Reading the interface between a minibinder and a TrmB domain protein

A lone tryptophan sits in a largely helical site on the target, a transcription regulator TrmB N-terminal domain-containing protein. The binder is an 80-residue miniprotein with three helices. Every structure and binding outcome here comes from computation, not experiment.

Target sequence: MSDTPEMSDLLDAEDPRFQQVLSCVFGIKTHESRTYLTLLDHPGSTVAELADVLDRDRSNINRSLTTLIEKGLAERERRLLDSGGYIYQYTGTELPEAKSMLHDALDEWVERVHRSIDDYGEEAAS

Starting binder: SESSSSAEFEEVKSMIEQIAQNLQQYYAENPPDSEDNREKVERILENFRRLLEALQNGDIEEAKRYLELIKEDFSELLDA

Folding the sequences together gives this model.
């Protein structure tokens, strides 16, 4: 197996259905989905730790985490260090809750489309 | 009013087009690894194509039909 492409192929083969729905409905990019799945395996990770695991630079990870938080797929917590500074630790929304969120988003999307079609058809006919 | 309903309809069409594009791009990056998976992918994309065509033609009942098929497709993916 090669280093990165074969791991990517394995992830796609083992987890394509959730990633398909994330991509389709939320517009989550493949690397953002991988960041989310990595958080599920490594709850409480920092940006530096995620960057190391995913072999990406910290700014790319930060942007992915911002997107995940905006979609409700991740949360962050600030931890005060003994040295007087702080770090941010991230957790991923657990998979059953994330699937429930996607079901709800799908239902809302379908209902919006249905209503839009009905309203447009009524107004066009009158 | 009519312009408000028409604007919402166009926004909804744009949203559906974007979702279909996201699906097409996902499969381009992650090609199906078997004939069965390829056939499933083609069915989902066909349902999107038929939904968009029905919307463009103003075929309200056909649009609703394909929307329900797409809902079933995604629900099946999420529950798997």
């Amino acid at each position: 197996m090669s280093d990165t492409p074969e791991m990517s192929d394995l992830l796609d083969a083992e987890d394509p259905r959730f990633q398909q729905v994330l991509s389709c409905v939320f517009g989550i990019k493949t690397h953002e989905s991988r960041t989310y799945l990595t958080l599920l395996d490594h709850p409480g990770s920092t940006v530096a730790e995620l960057a190391d695991v995913l072999d990406r630079d910290r700014s790319n990870i930060n942007r992915s985490l911002t997107t995940l938080i905006e979609k409700g797929l991740a949360e962050r917590e600030r931890r005060l260090l003994d040295s007087g500074g702080y770090i941010y630790q991230y957790t991923g929304t657990e998979l059953p809750e994330a699937k429930s969120m996607l079901h709800d988003a799908l239902d809302e999307w379908v209902e919006r489309v249905h209503r839009s079609i009905d309203d447009y058809g009524e107004e066009a006919a009158s | 009013s009519e312009s408000s309903s028409s604007a919402e309809f166009e926004e909804v069409k744009s949203m559906i087009e974007q979702i279909a594009q996201n699906l097409q791009q996902y499969y381009a990056e992650n090609p199906p690894d078997s004939e069965d998976n390829r056939e499933k992918v083609e069915r989902i994309l066909e349902n999107f194509r038929r939904l968009l065509e029905a919307l463009q033609n103003g075929d309200i009942e056909e649009a609703k039909r394909y929307l329900e098929l797409i809902k079933e497709d995604f629900s099946e993916l999420l529950d798997a």

Each step mutates the baseline, meaning the best binder so far, and is judged against it. Mutated residues always belong to the binder.

Step 1. Would a variant with aspartate in place of Glu8, proline in place of Tyr27, lysine in place of Leu55 and arginine in place of Lys64 bind less well than the baseline?

Result: Yes, far less well in the prediction, which finds no reliable pose. The original residues meet target Arg112, Gln20, Ile117 and Asp118, respectively. Proline may disturb the first helix and lysine may put charge against Ile117, but neither effect is isolated.

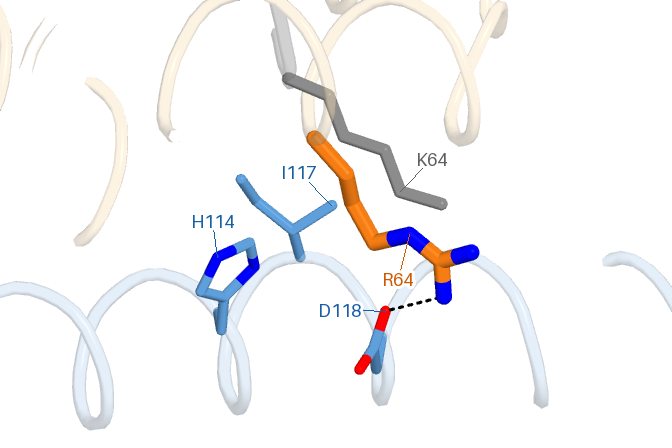
Arginine (orange) in place of Lys64 (gray), with target His114, Ile117 and Asp118 in blue. Only one of the repeated predictions is pictured each time, with dashes for its possible hydrogen bonds; the description keeps to bonds found in a majority of the models.

Step 2. Do tyrosine in place of Asn22, glutamine in place of Asn30, histidine in place of Ile60 and phenylalanine in place of Leu67 tighten or loosen the modelled complex?

Result: They loosen it greatly, leaving its geometry uncertain. In the baseline, Asn22 hydrogen-bonds to the target backbone and Leu67 nestles among target Trp109, Val110, Val113 and His114. Bulky rings may not fit these spots.

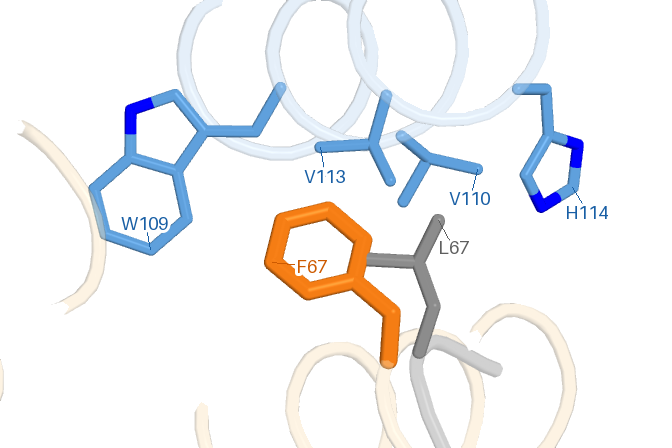
Phenylalanine in place of Leu67, with target Trp109, Val110, Val113 and His114.

Step 3. Are valine in place of Glu29, proline in place of Ile60 and asparagine in place of Asp79 predicted to strengthen or weaken binding?

Result: They are predicted to weaken it. Val29 cannot keep the hydrogen bond to target Thr30, and Pro60 only grazes target Ile117, where isoleucine packs. These losses seem the likelier causes, since Asn79 still bonds to target His103.

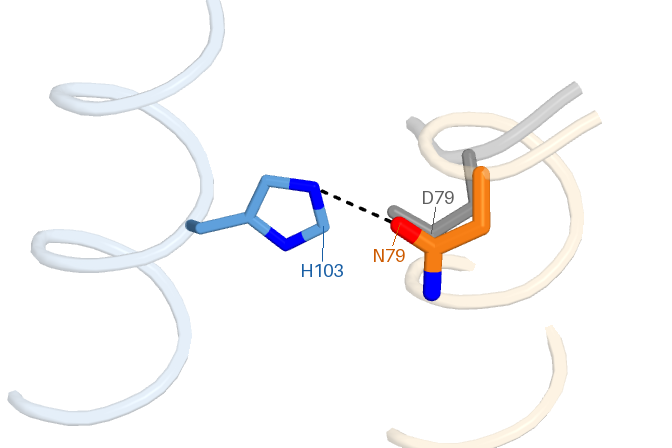
Asparagine in place of Asp79, with target His103.

Step 4. Do asparagine in place of Lys40, proline in place of Phe74 and alanine in place of Leu78 help or hurt?

Result: They hurt predicted binding badly, and no dependable pose emerges. In the third helix, Phe74 covers target Cys24 and Leu106, and Leu78 covers target Val21, Leu102 and His103. Losing that nonpolar bulk probably outweighs any relief from removing the positive Lys40 near target Arg17.

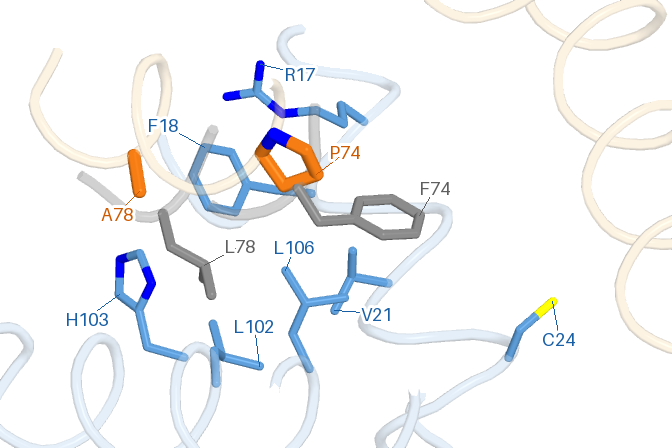
Alanine in place of Leu78 and proline in place of Phe74, with target Val21, Cys24, Leu102 and Leu106.

Step 5. Up, down or flat: binding with alanine in place of Ser5?

Result: Up, as computed, and this becomes the baseline. Early in the first helix, serine hydrogen-bonds to target Glu123, whereas alanine rests against target Asp119 and Glu123. Binder Asn22 also loses a hydrogen bond, so the contacts hardly explain the gain. Alanine's preference for helices may contribute.

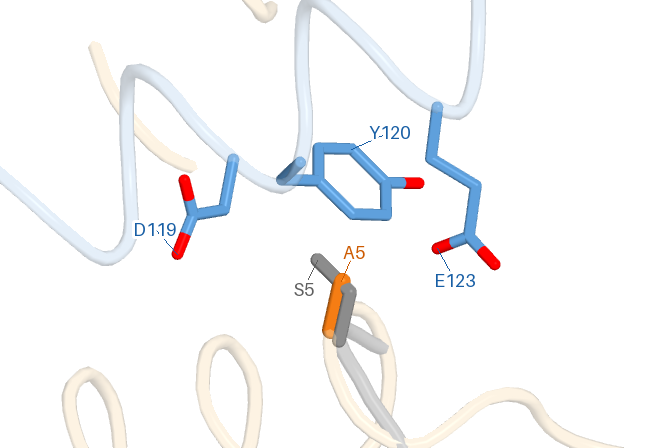
Alanine in place of Ser5, with target Asp119, Tyr120 and Glu123.

Step 6. Can you tell whether valine in place of Ile16, proline in place of Tyr26 and arginine in place of Phe74 improve affinity?

Result: Predicted affinity drops sharply, and the binder cannot be placed with confidence. Proline removes a ring lying across target Gln19, Gln20 and Ser23, while arginine brings charge to the nonpolar patch at target Cys24 and Leu106. Either could be costly, as could trimming Ile16 beside target Val113.

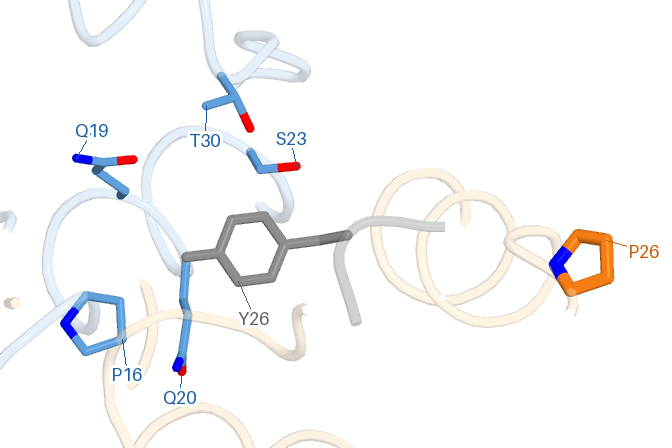
Proline in place of Tyr26, laid onto the earlier pose, with target Pro16, Gln19, Gln20 and Ser23.

Step 7. Would a variant with glutamate in place of Ala5, methionine in place of Leu77 and threonine in place of Asp79 bind less well?

Result: Yes, modelled binding is much weaker. Glu5 sets a negative charge near target Glu123, suggesting repulsion, and Thr79 lacks the hydrogen bond to target His103. Met77 keeps leucine's contacts with target Arg17 and Val21 and adds Gln20, so it looks less suspect.

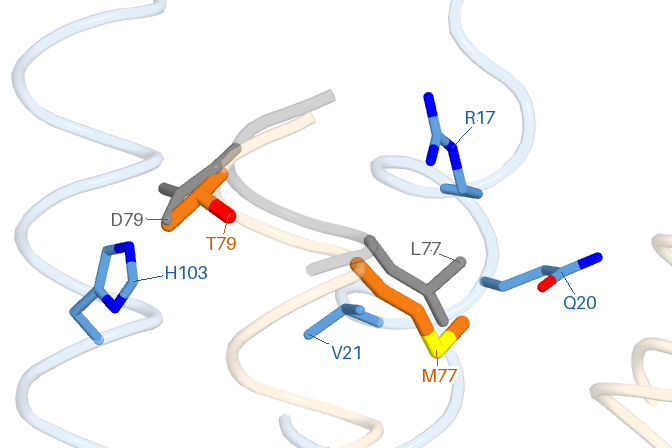
Methionine in place of Leu77 and threonine in place of Asp79, with target Arg17, Gln20, Val21 and His103.

Step 8. Do leucine in place of Met15, proline in place of Ile19, valine in place of Leu55 and tyrosine in place of Lys64 tighten or loosen the modelled complex?

Result: They tighten it, and all four are carried forward. Where methionine leans on target Trp109, Leu15 makes a backbone hydrogen bond to it and meets target Arg112 and Val113. Val55 keeps target Ile117 and adds Tyr120. Tyr64 stays on target His114 and trades the salt bridge with target Asp118 for a hydrogen bond. Pro19 still touches the tryptophan, though proline often strains helices. Broader packing may explain the shared gain.

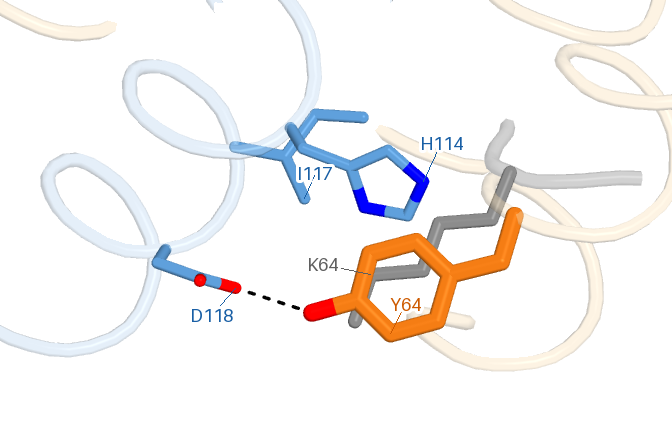
Tyrosine in place of Lys64, with target His114, Ile117 and Asp118.

Step 9. Is tyrosine in place of Ile16 predicted to strengthen or weaken binding?

Result: It is predicted to weaken it greatly. Both side chains only brush target Trp109, so direct contacts explain little. Binder Asn22 shifts from target Cys24 to Ser23, hinting that the large ring displaces the first helix.

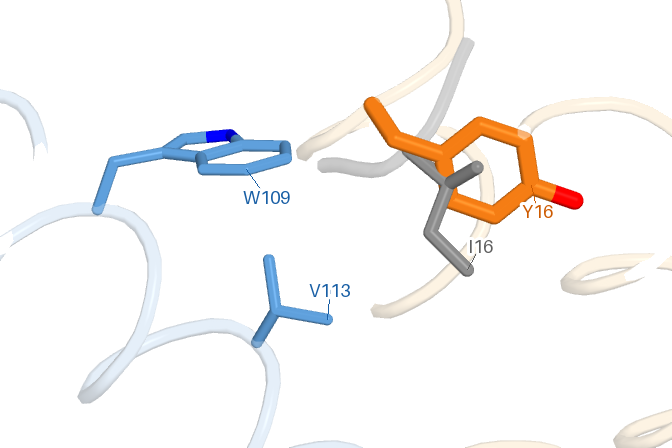
Tyrosine in place of Ile16, with target Trp109 and Val113.

Step 10. Do aspartate in place of Glu8, serine in place of Tyr64 and arginine in place of Leu78 help or hurt?

Result: They hurt computed binding severely. Asp8 loses packing on target Tyr120 and Glu123, and Ser64 no longer reaches target Asp118. Arg78 hydrogen-bonds to target His103 but leaves Val21 and Leu102, probably a poor exchange on a nonpolar surface.

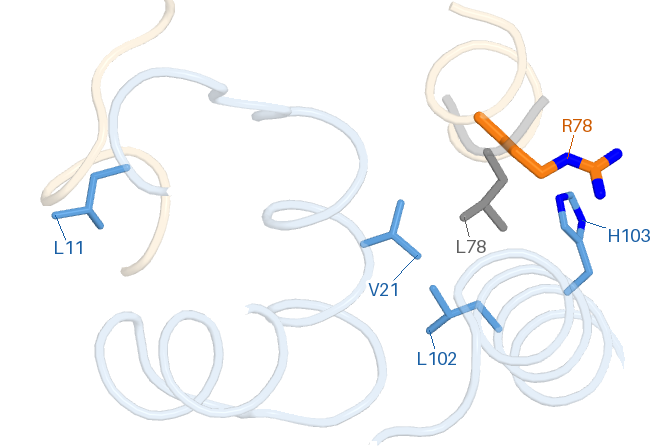
Arginine in place of Leu78, with target Val21, Leu102 and His103.

Step 11. Up, down or flat: binding with tryptophan in place of Phe48?

Result: Down, in the model. From the second helix, the larger ring keeps target Trp109 and reaches target Cys24, while binder Asn22 loses its packing there. Crowding is a possible cause.

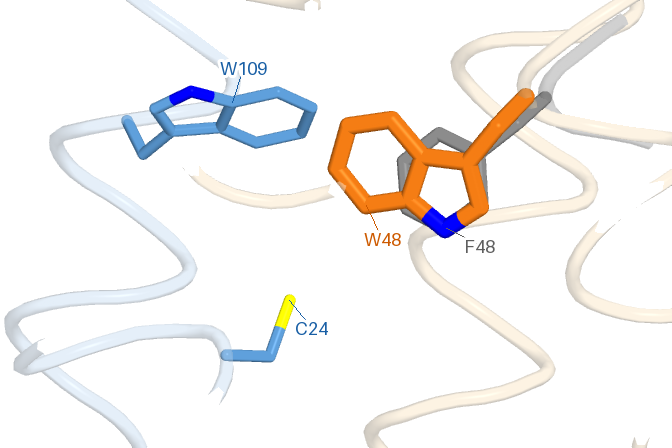
Tryptophan in place of Phe48, with target Cys24 and Trp109.

Step 12. Do glycine in place of Asn30, isoleucine in place of Val55 and leucine in place of Ile60 improve affinity?

Result: No, predicted affinity is about steady, and the baseline stays. Ile55 and Leu60 preserve the packing around target Ile117, as similar side chains often do. Gly30 gives up a loop hydrogen bond to target Thr30, a loss that is either cheap or offset.

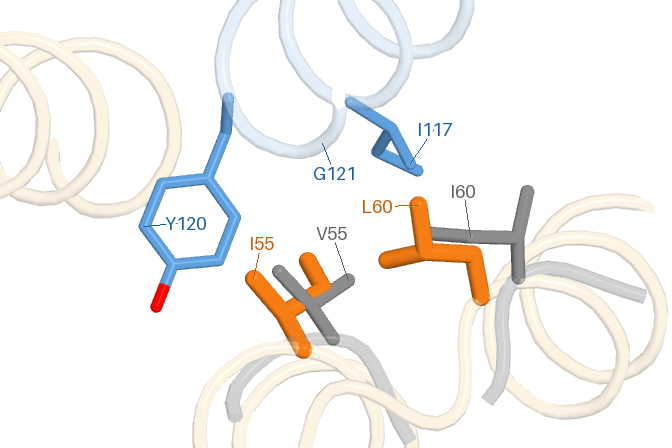
Isoleucine in place of Val55 and leucine in place of Ile60, with target Ile117, Tyr120 and Gly121.

Step 13. Would a variant with lysine in place of Phe9, phenylalanine in place of Tyr26 and leucine in place of Phe74 bind less well?

Result: No, it is predicted to bind far better and becomes the baseline. Phe26 retains target Gln19, Gln20 and Ser23 and adds Pro16 and Thr30, perhaps settling more snugly without the hydroxyl. Lys9 still lies against target Tyr120, and Leu74 still covers target Cys24 and Leu106. No one mutation can claim the credit.

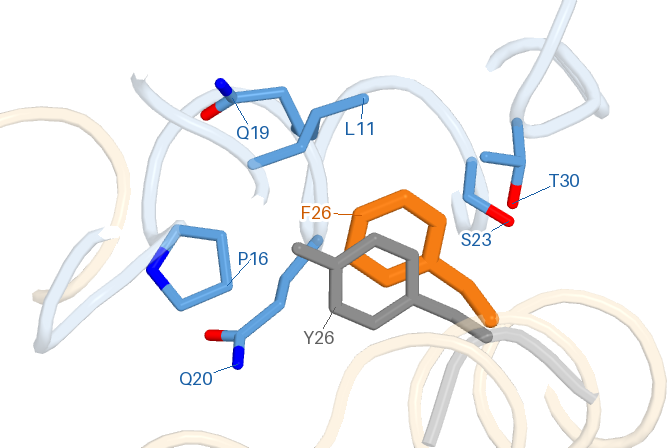
Phenylalanine in place of Tyr26, with target Pro16, Gln19, Gln20, Ser23 and Thr30.

Step 14. Does histidine in place of Ser34 tighten or loosen the modelled complex?

Result: Neither appreciably, so serine stays. This loop position keeps target Glu14 and gains Asp15, but binder Asn37 loses that same aspartate, so the changes may cancel.

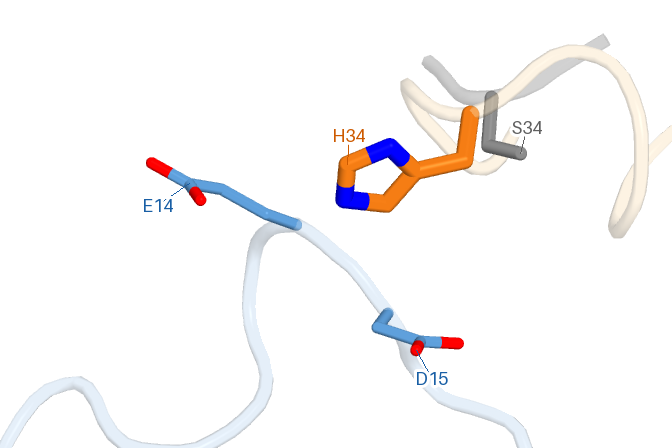
Histidine in place of Ser34, with target Glu14 and Asp15.

Step 15. Is leucine in place of Phe26 predicted to strengthen or weaken binding?

Result: Predicted binding is far weaker. Leucine holds target Gln19, Gln20 and Ser23 but misses Pro16 and Thr30, and binder Asn30 and Asn37 lose hydrogen bonds to the target. This patch appears to need the breadth of a ring.

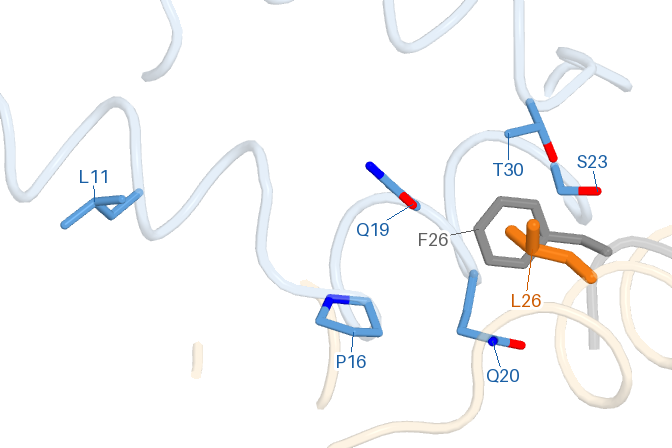
Leucine in place of Phe26, with target Pro16, Gln19, Gln20, Ser23 and Thr30.

Step 16. Do leucine in place of Val12, proline in place of Gln18, valine in place of Asn37 and glutamate in place of Gln56 help or hurt?

Result: Neither; computed binding is about the same, and none is kept. Leu12 extends from target Ser116 to Ile117 and Tyr120, while Val37 exchanges target Asp15 and a hydrogen bond to Gln20 for packing on Arg17. Gains and losses may balance. Binder positions 18 and 56 have little or no target contact either way.

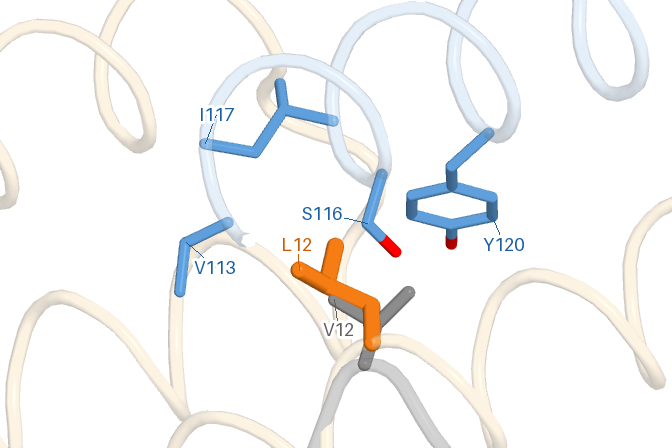
Leucine in place of Val12, with target Ser116, Ile117 and Tyr120.

The best design comes from step 13 and is predicted to bind far better than the start. It carries the new residues Ala5, Lys9, Leu15, Pro19, Phe26, Val55, Tyr64 and Leu74.

Final binder: SESSASAEKEEVKSLIEQPAQNLQQFYAENPPDSEDNREKVERILENFRRLLEAVQNGDIEEAYRYLELIKEDLSELLDA

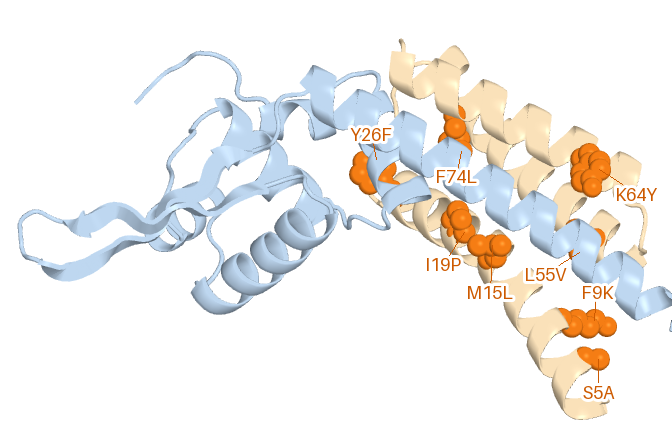
The final complex, with the target pale blue, the binder pale orange and side chains that differ from the start as orange spheres.

The predictions favor a nonpolar collar around target Trp109, made by binder Leu15, Pro19, Phe48, Leu67 and Ile70. They favor phenylalanine at binder position 26, leucines at 74 and 78 for the patch around target Val21 and Leu106, and branched aliphatic residues at 55 and 60 against target Ile117. Polar support comes from binder Tyr64, Lys71 and Asp79, paired with target Asp118, Asp107 and His103.

In the binder, single mutations argue against tyrosine at 16, leucine at 26 and tryptophan at 48, and for alanine over serine at 5. Less certainly, grouped mutations warn against negative charge at 5, positive charge at 55, 74 or 78, and proline replacing the rings at 26, 27 or 74, although the model accommodates proline at 18 and 19.